# Nanobody interface swaps against a Bdellovibrionales phosphatase domain

A binder at this site must cover small, mostly nonpolar side chains on helices while accommodating the charged and polar groups beside them. The target is a phosphotyrosine protein phosphatase I domain-containing protein from unclassified Bdellovibrionales.

Target sequence: MKGILFLCVENHARSQMAEGLARHFLGHQNDIYSAGSKPAKRVHPMATAVMAEIGIDISGQYPKSIDTIDLSKIQLIVTLCADEECPKIPSKIRHERWAISDPSYNAKEQTNEQIRKFRKIRDSLRQLVLNLRAADQVW

Starting nanobody: EVQLQASGGGLVQAGGSLRLSCAASRSIAGSYLNGWYRQAPGKQRELVASIFRGGIILYPDSVKGRFAISRDNAENTVYLQMNSLKPEDTAVYYCNTEIDEYNEFWGQGTQVTVSS

All structures and binding effects are computed, and none has been checked by experiment. Numbering is sequential along each chain and follows no antibody scheme. Swaps are always in the binder, and each mutant is compared with the working design, the best so far.

## Phe52Thr + Glu104Gln

Phe52 in CDR2 rests on target Met46, Ala49 and Thr111, while Glu104 in CDR3 grazes target Arg42. Predicted binding is far weaker, and no reliable pose emerges. Threonine may be too small to replace the ring, though the lost charge could also matter.

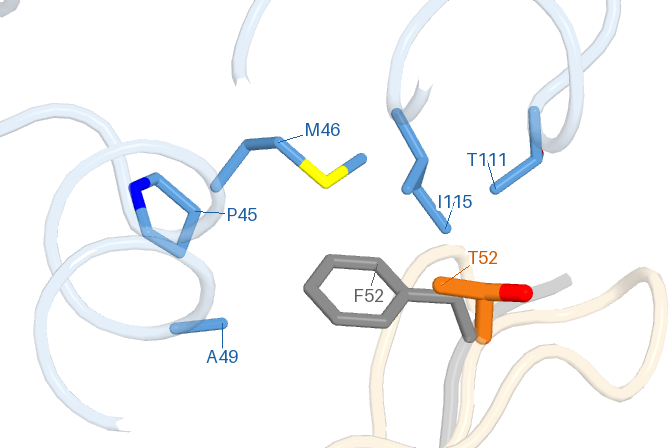
Phe52Thr overlaid on the earlier pose, with the old side chain gray, the new one orange, and target Pro45, Met46, Ala49, Thr111 and Ile115 blue. In every panel, a dashed line is a polar contact in that particular model; the description keeps to bonds found in a majority of the models.

## Glu98Asp + Tyr102Phe

In CDR3, Glu98 forms a salt bridge with target Arg42 and touches target Pro45, while Tyr102 brushes that arginine. Computed binding goes up, and this becomes the working design. Asp98 keeps only the bridge, and Phe102 stays peripheral. The shorter acid may hold the arginine with less flexibility.

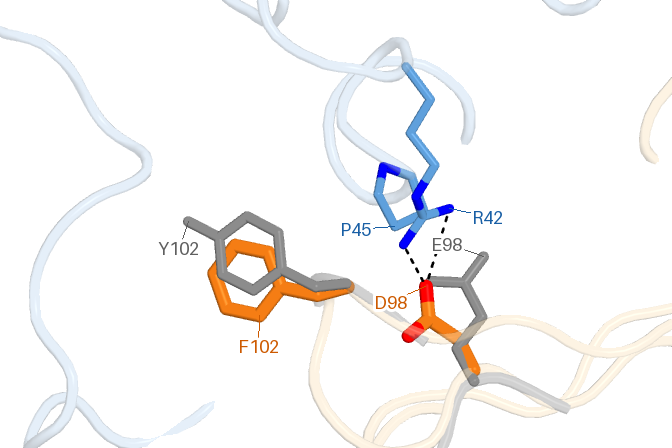
Glu98Asp + Tyr102Phe beside target Arg42 and Pro45.

## Tyr32Trp + Ile56Gln

Tyr32 in CDR1 lies against target His44 and Gln114, hydrogen-bonding to the latter. Ile56 in CDR2 covers target Thr111, Asn112 and Ile115. The mutant is a much poorer predicted binder, with no dependable placement. Tryptophan, bulkier and lacking the hydroxyl, may not fit.

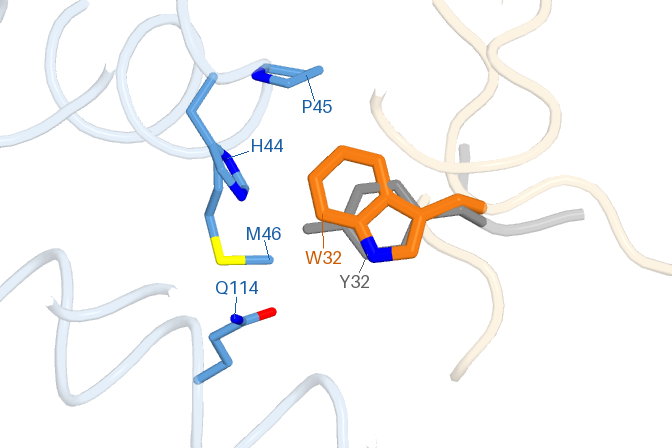
Tyr32Trp with target His44, Pro45, Met46 and Gln114.

## Phe52Thr + Asp98Ile

Phe52 contacts target Met46, Ala49 and Thr111, and Asp98 pairs with target Arg42. The modelled interface deteriorates sharply, leaving the pose uncertain. Loss of the ring, the salt bridge or both could be responsible.

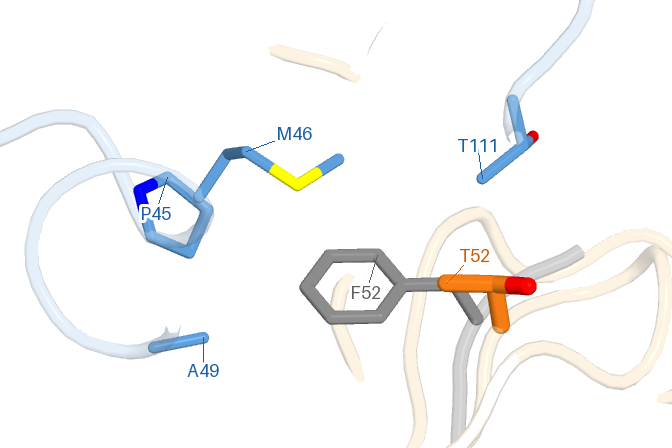
Phe52Thr overlaid on the earlier pose, with target Pro45, Met46, Ala49 and Thr111.

## Ile56Gln + Phe102Asp

Ile56 sits on target Thr111, Asn112 and Ile115, while Phe102 hardly reaches target Arg42. The pair is predicted to boost binding and is kept. Gln56 preserves the packing and hydrogen-bonds to target Thr111, whose backbone-mediated bond to the binder passes from Arg53 to Gly54. Binder Asp61 and Glu101 each lose a hydrogen bond. An amide may suit this partly polar patch, and Asp102, though still peripheral, may favor the nearby positive charge.

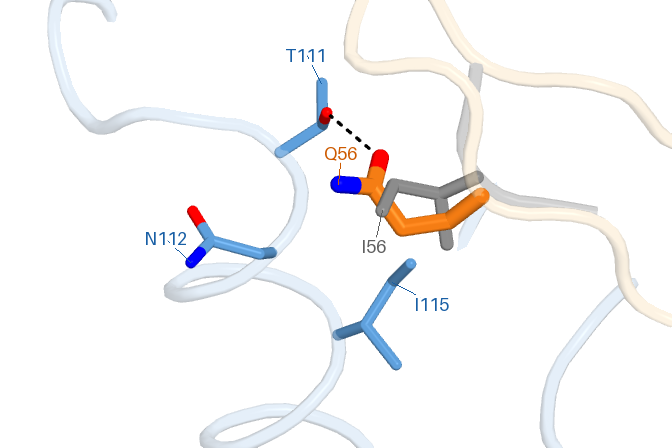
Ile56Gln with target Thr111, Asn112 and Ile115.

## Gly54Leu + Gly55Asp

In CDR2, Gly54 has a backbone hydrogen bond with target Thr111, and Gly55 has no lasting contact. Computed binding goes down. Leu54 retains the bond and adds packing on target Gln110, so the cost may lie in loop geometry that favors glycine.

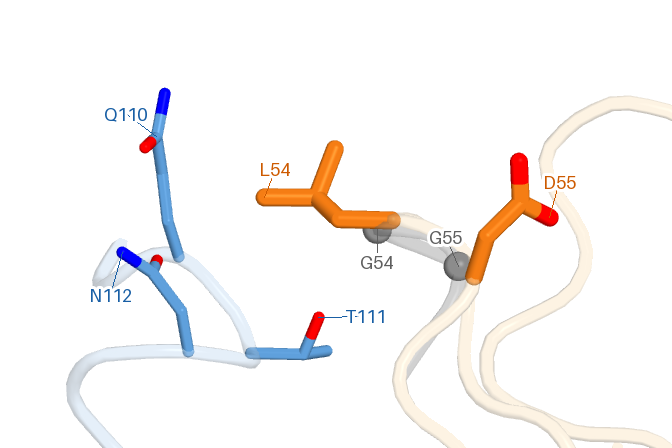
Gly54Leu + Gly55Asp near target Gln110, Thr111 and Asn112.

## Leu33Met + Phe52Tyr

Leu33 in CDR1 leans on target Pro45, and Phe52 on target Met46, Ala49 and Thr111. Predicted binding is stronger, and both swaps carry forward. Tyr52 holds target Met46 and Thr111, while Met33 only skims the proline and binder Tyr32 leaves it. Binder Asp61 and Glu101 regain hydrogen bonds to target Ala52 and Gln114, respectively, suggesting better overall seating.

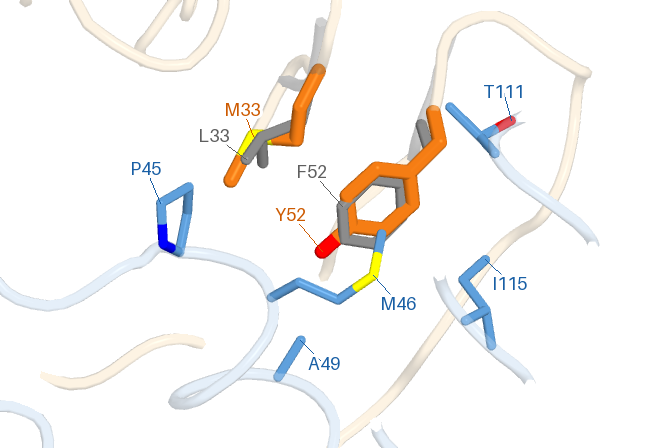
Leu33Met + Phe52Tyr with target Pro45, Met46, Ala49, Thr111 and Ile115.

## Glu101Arg + Glu104Asp

Glu101 in CDR3 has a backbone hydrogen bond with target Arg42 and further bonds to target His44 and Gln114. Glu104 now forms a salt bridge with that arginine. These swaps are predicted to diminish binding. Asp104 keeps the bridge, while Arg101 gains packing on target His44 and Ala107 but loses the glutamine bond. That loss, or positive charge near the target's arginine, may be the cost.

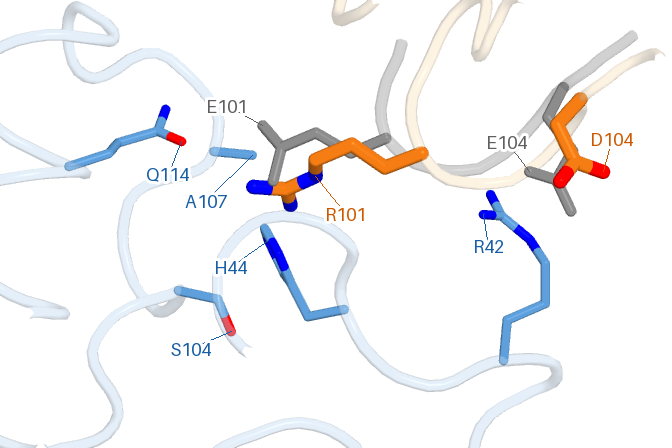
Glu101Arg + Glu104Asp with target Arg42, His44, Ser104, Ala107 and Gln114.

## Gly54Gln + Asp102Tyr

Gly54 shares a backbone hydrogen bond with target Thr111, and Asp102 grazes target Arg42. Computed binding drops steeply. Gln54 bonds to the threonine, but binder Gln56 loses its own bond there, and binder Tyr32 leaves target His44 and Thr111. Tyr102 remains marginal. A side chain at 54 may disturb its neighbors, though the removed charge could contribute.

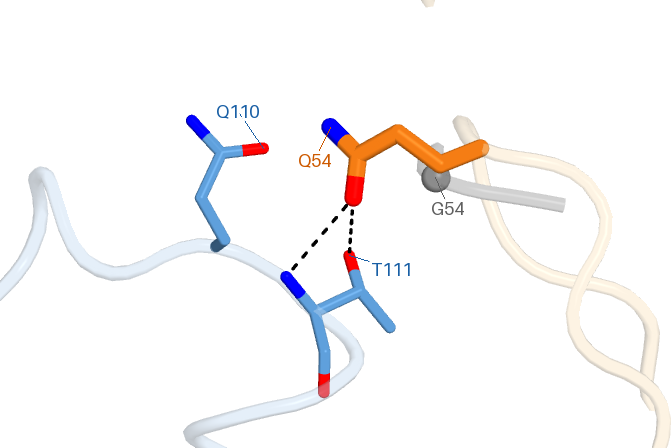
Gly54Gln beside target Gln110 and Thr111.

## Leu58Val + Glu104Lys

Leu58 in CDR2 spans target Ala49, Val50, Glu53 and Ile115, while Glu104 pairs with target Arg42. The result is a far poorer predicted binder. Val58 reaches only target Ala49 and Glu53, and Lys104 puts like charge beside the arginine. Reduced packing and repulsion probably both hurt.

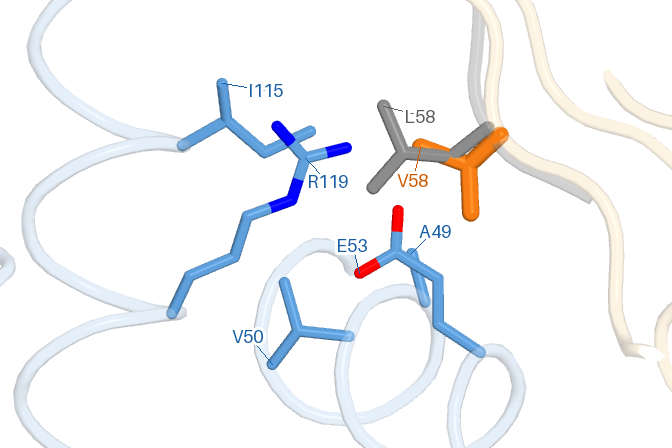
Leu58Val with target Ala49, Val50, Glu53, Ile115 and Arg119.

## Arg53Tyr + Tyr59Met

These CDR2 residues make only glancing contact, Arg53 with target Thr111 and Tyr59 with target Ala52 and Glu53. Predicted binding is much weaker. The replacements also touch little, but target Thr111 loses its hydrogen bonds to binder Gly54 and Gln56 and its packing with binder Tyr32. The original residues may support the loop's shape.

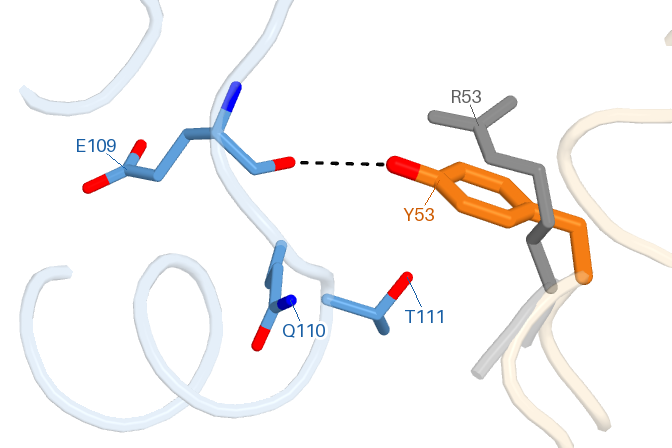
Arg53Tyr near target Glu109, Gln110 and Thr111.

## Tyr32Asp + Tyr52Ser

Tyr32 contacts target His44, Thr111 and Gln114, and Tyr52 covers target Met46 and Thr111. The modelled interface deteriorates severely, with no trustworthy pose. Small polar side chains probably cannot fill the space the rings leave.

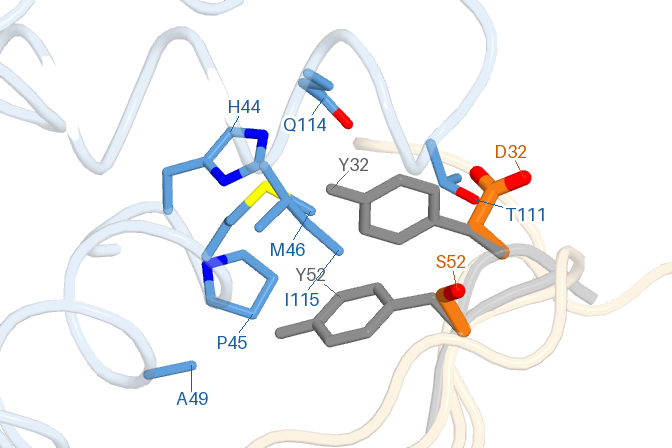
Tyr32Asp + Tyr52Ser overlaid on the earlier pose, with target His44, Pro45, Met46, Ala49, Thr111, Gln114 and Ile115.

## Gln56Ile + Asp98Glu

Gln56 packs and hydrogen-bonds at target Thr111, and Asp98 bridges to target Arg42. Computed binding falls greatly, and the binder has no convincing placement. Both replacements make contacts in the starting design, so the size of the loss is unexplained and may depend on the intervening swaps.

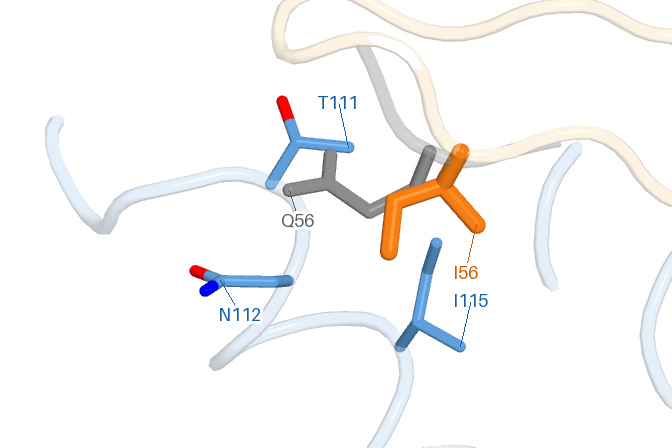
Gln56Ile with target Thr111, Asn112 and Ile115.

## Leu58Tyr + Tyr59Ser

Leu58 nestles among target Ala49, Val50, Glu53 and Ile115, while Tyr59 brushes target Ala52 and Glu53. The pair is predicted to diminish binding greatly, leaving the pose unresolved. Tyr58 may crowd the helices, or Ser59 may leave the loop unsupported.

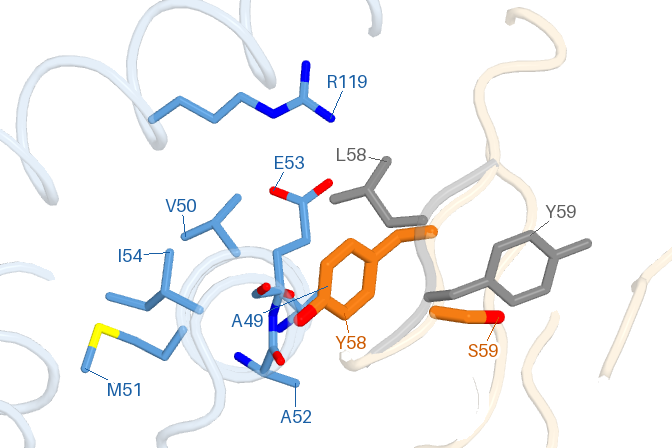
Leu58Tyr + Tyr59Ser overlaid on the earlier pose, with target Ala49 through Ile54 and Arg119.

## Gln56Tyr + Asp98Val

Gln56 hydrogen-bonds to target Thr111, and Asp98 offsets the charge of target Arg42. Predicted binding is weaker. Tyr56 keeps the packing at its position and Val98 meets target Pro45, but both polar interactions disappear. Packing apparently does not compensate.

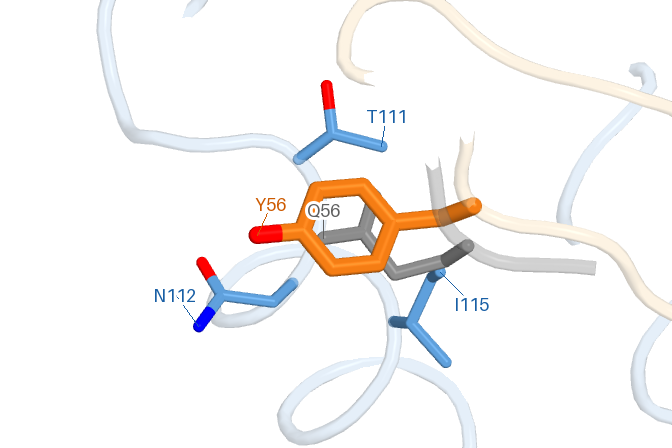
Gln56Tyr with target Thr111, Asn112 and Ile115.

## Gln56Val + Ile99Leu

Gln56 lies across target Thr111, Asn112 and Ile115, whereas Ile99 in CDR3 has no persistent contact. This mutant is a poorer predicted binder. Val56 loses both packing and hydrogen bonding at the threonine, a plausible cause since Leu99 also stays clear of the target.

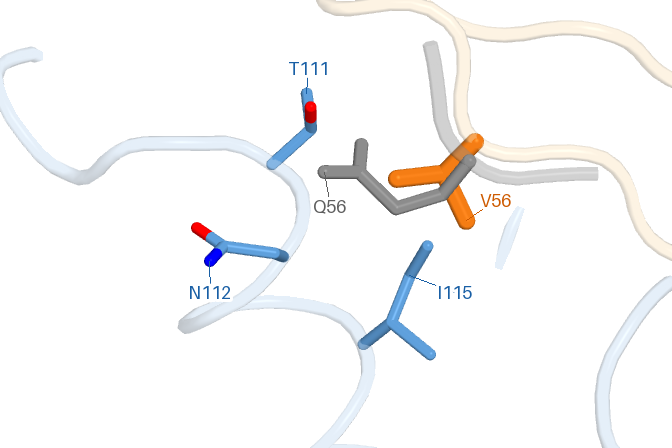
Gln56Val with target Thr111, Asn112 and Ile115.

## Tyr32Trp + Asp102Leu

Tyr32 engages target His44, Thr111 and Gln114, while Asp102 skims target Arg42. Computed binding goes down sharply. The binder shifts, leaving Trp32 without a stable contact and Leu102 just reaching target Arg116. As in the earlier tryptophan mutant, the larger ring may not fit.

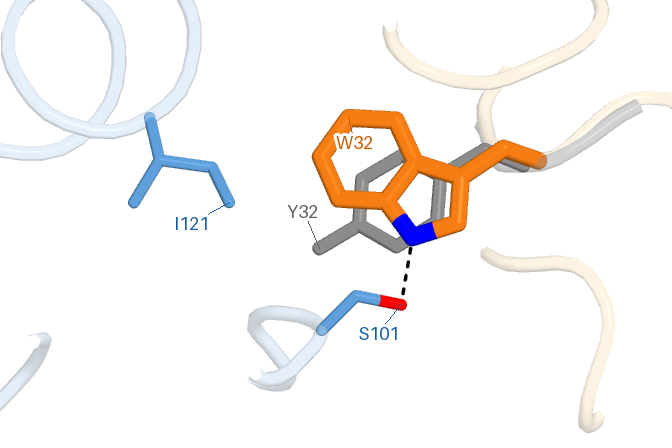
Tyr32Trp with the old binder overlaid on the new pose, near target Ser101 and Ile121.

## Leu33Met + Phe52Tyr + Ile56Gln + Glu98Asp + Tyr102Asp

The best design overall carries these swaps. Its predicted binding is far stronger than that of the start, and its interface is modelled with confidence.

Final nanobody: EVQLQASGGGLVQAGGSLRLSCAASRSIAGSYMNGWYRQAPGKQRELVASIYRGGQILYPDSVKGRFAISRDNAENTVYLQMNSLKPEDTAVYYCNTDIDEDNEFWGQGTQVTVSS

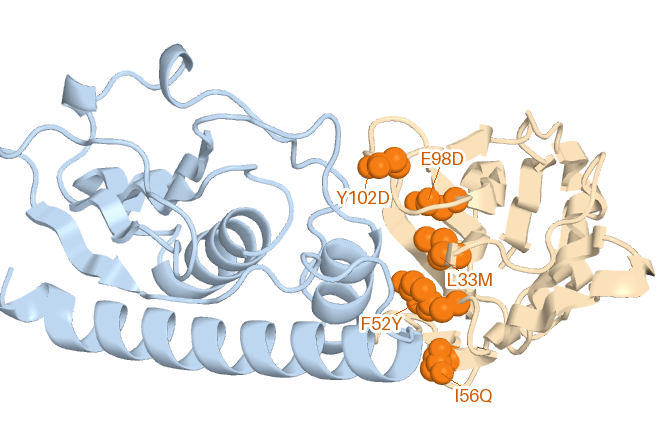
The final complex, with the target pale blue, the binder pale orange and side chains that differ from the start as orange spheres.

Because every mutant pairs two swaps, single-position preferences are inferences. The predictions favor a binder with Tyr32 against target His44 and Gln114, an aromatic ring at 52 over target Met46, and a medium-sized aliphatic Leu58 against target Val50 and Ile115. They also favor Gly54 and the Gln56 amide at target Thr111, and an acidic CDR3 in which Asp98 and Glu104 pair with target Arg42 while Glu101 supplies hydrogen bonds. Binder framework residues Leu47, Pro60 and Asp61 add contacts but are never varied.

The predictions argue against tryptophan at 32, small polar residues at 52, larger residues at 54, resizing Leu58, and hydrophobic or positive replacements for the CDR3 acids. They also suggest caution at binder Arg53 and Tyr59, which may shape the interface while making little contact themselves.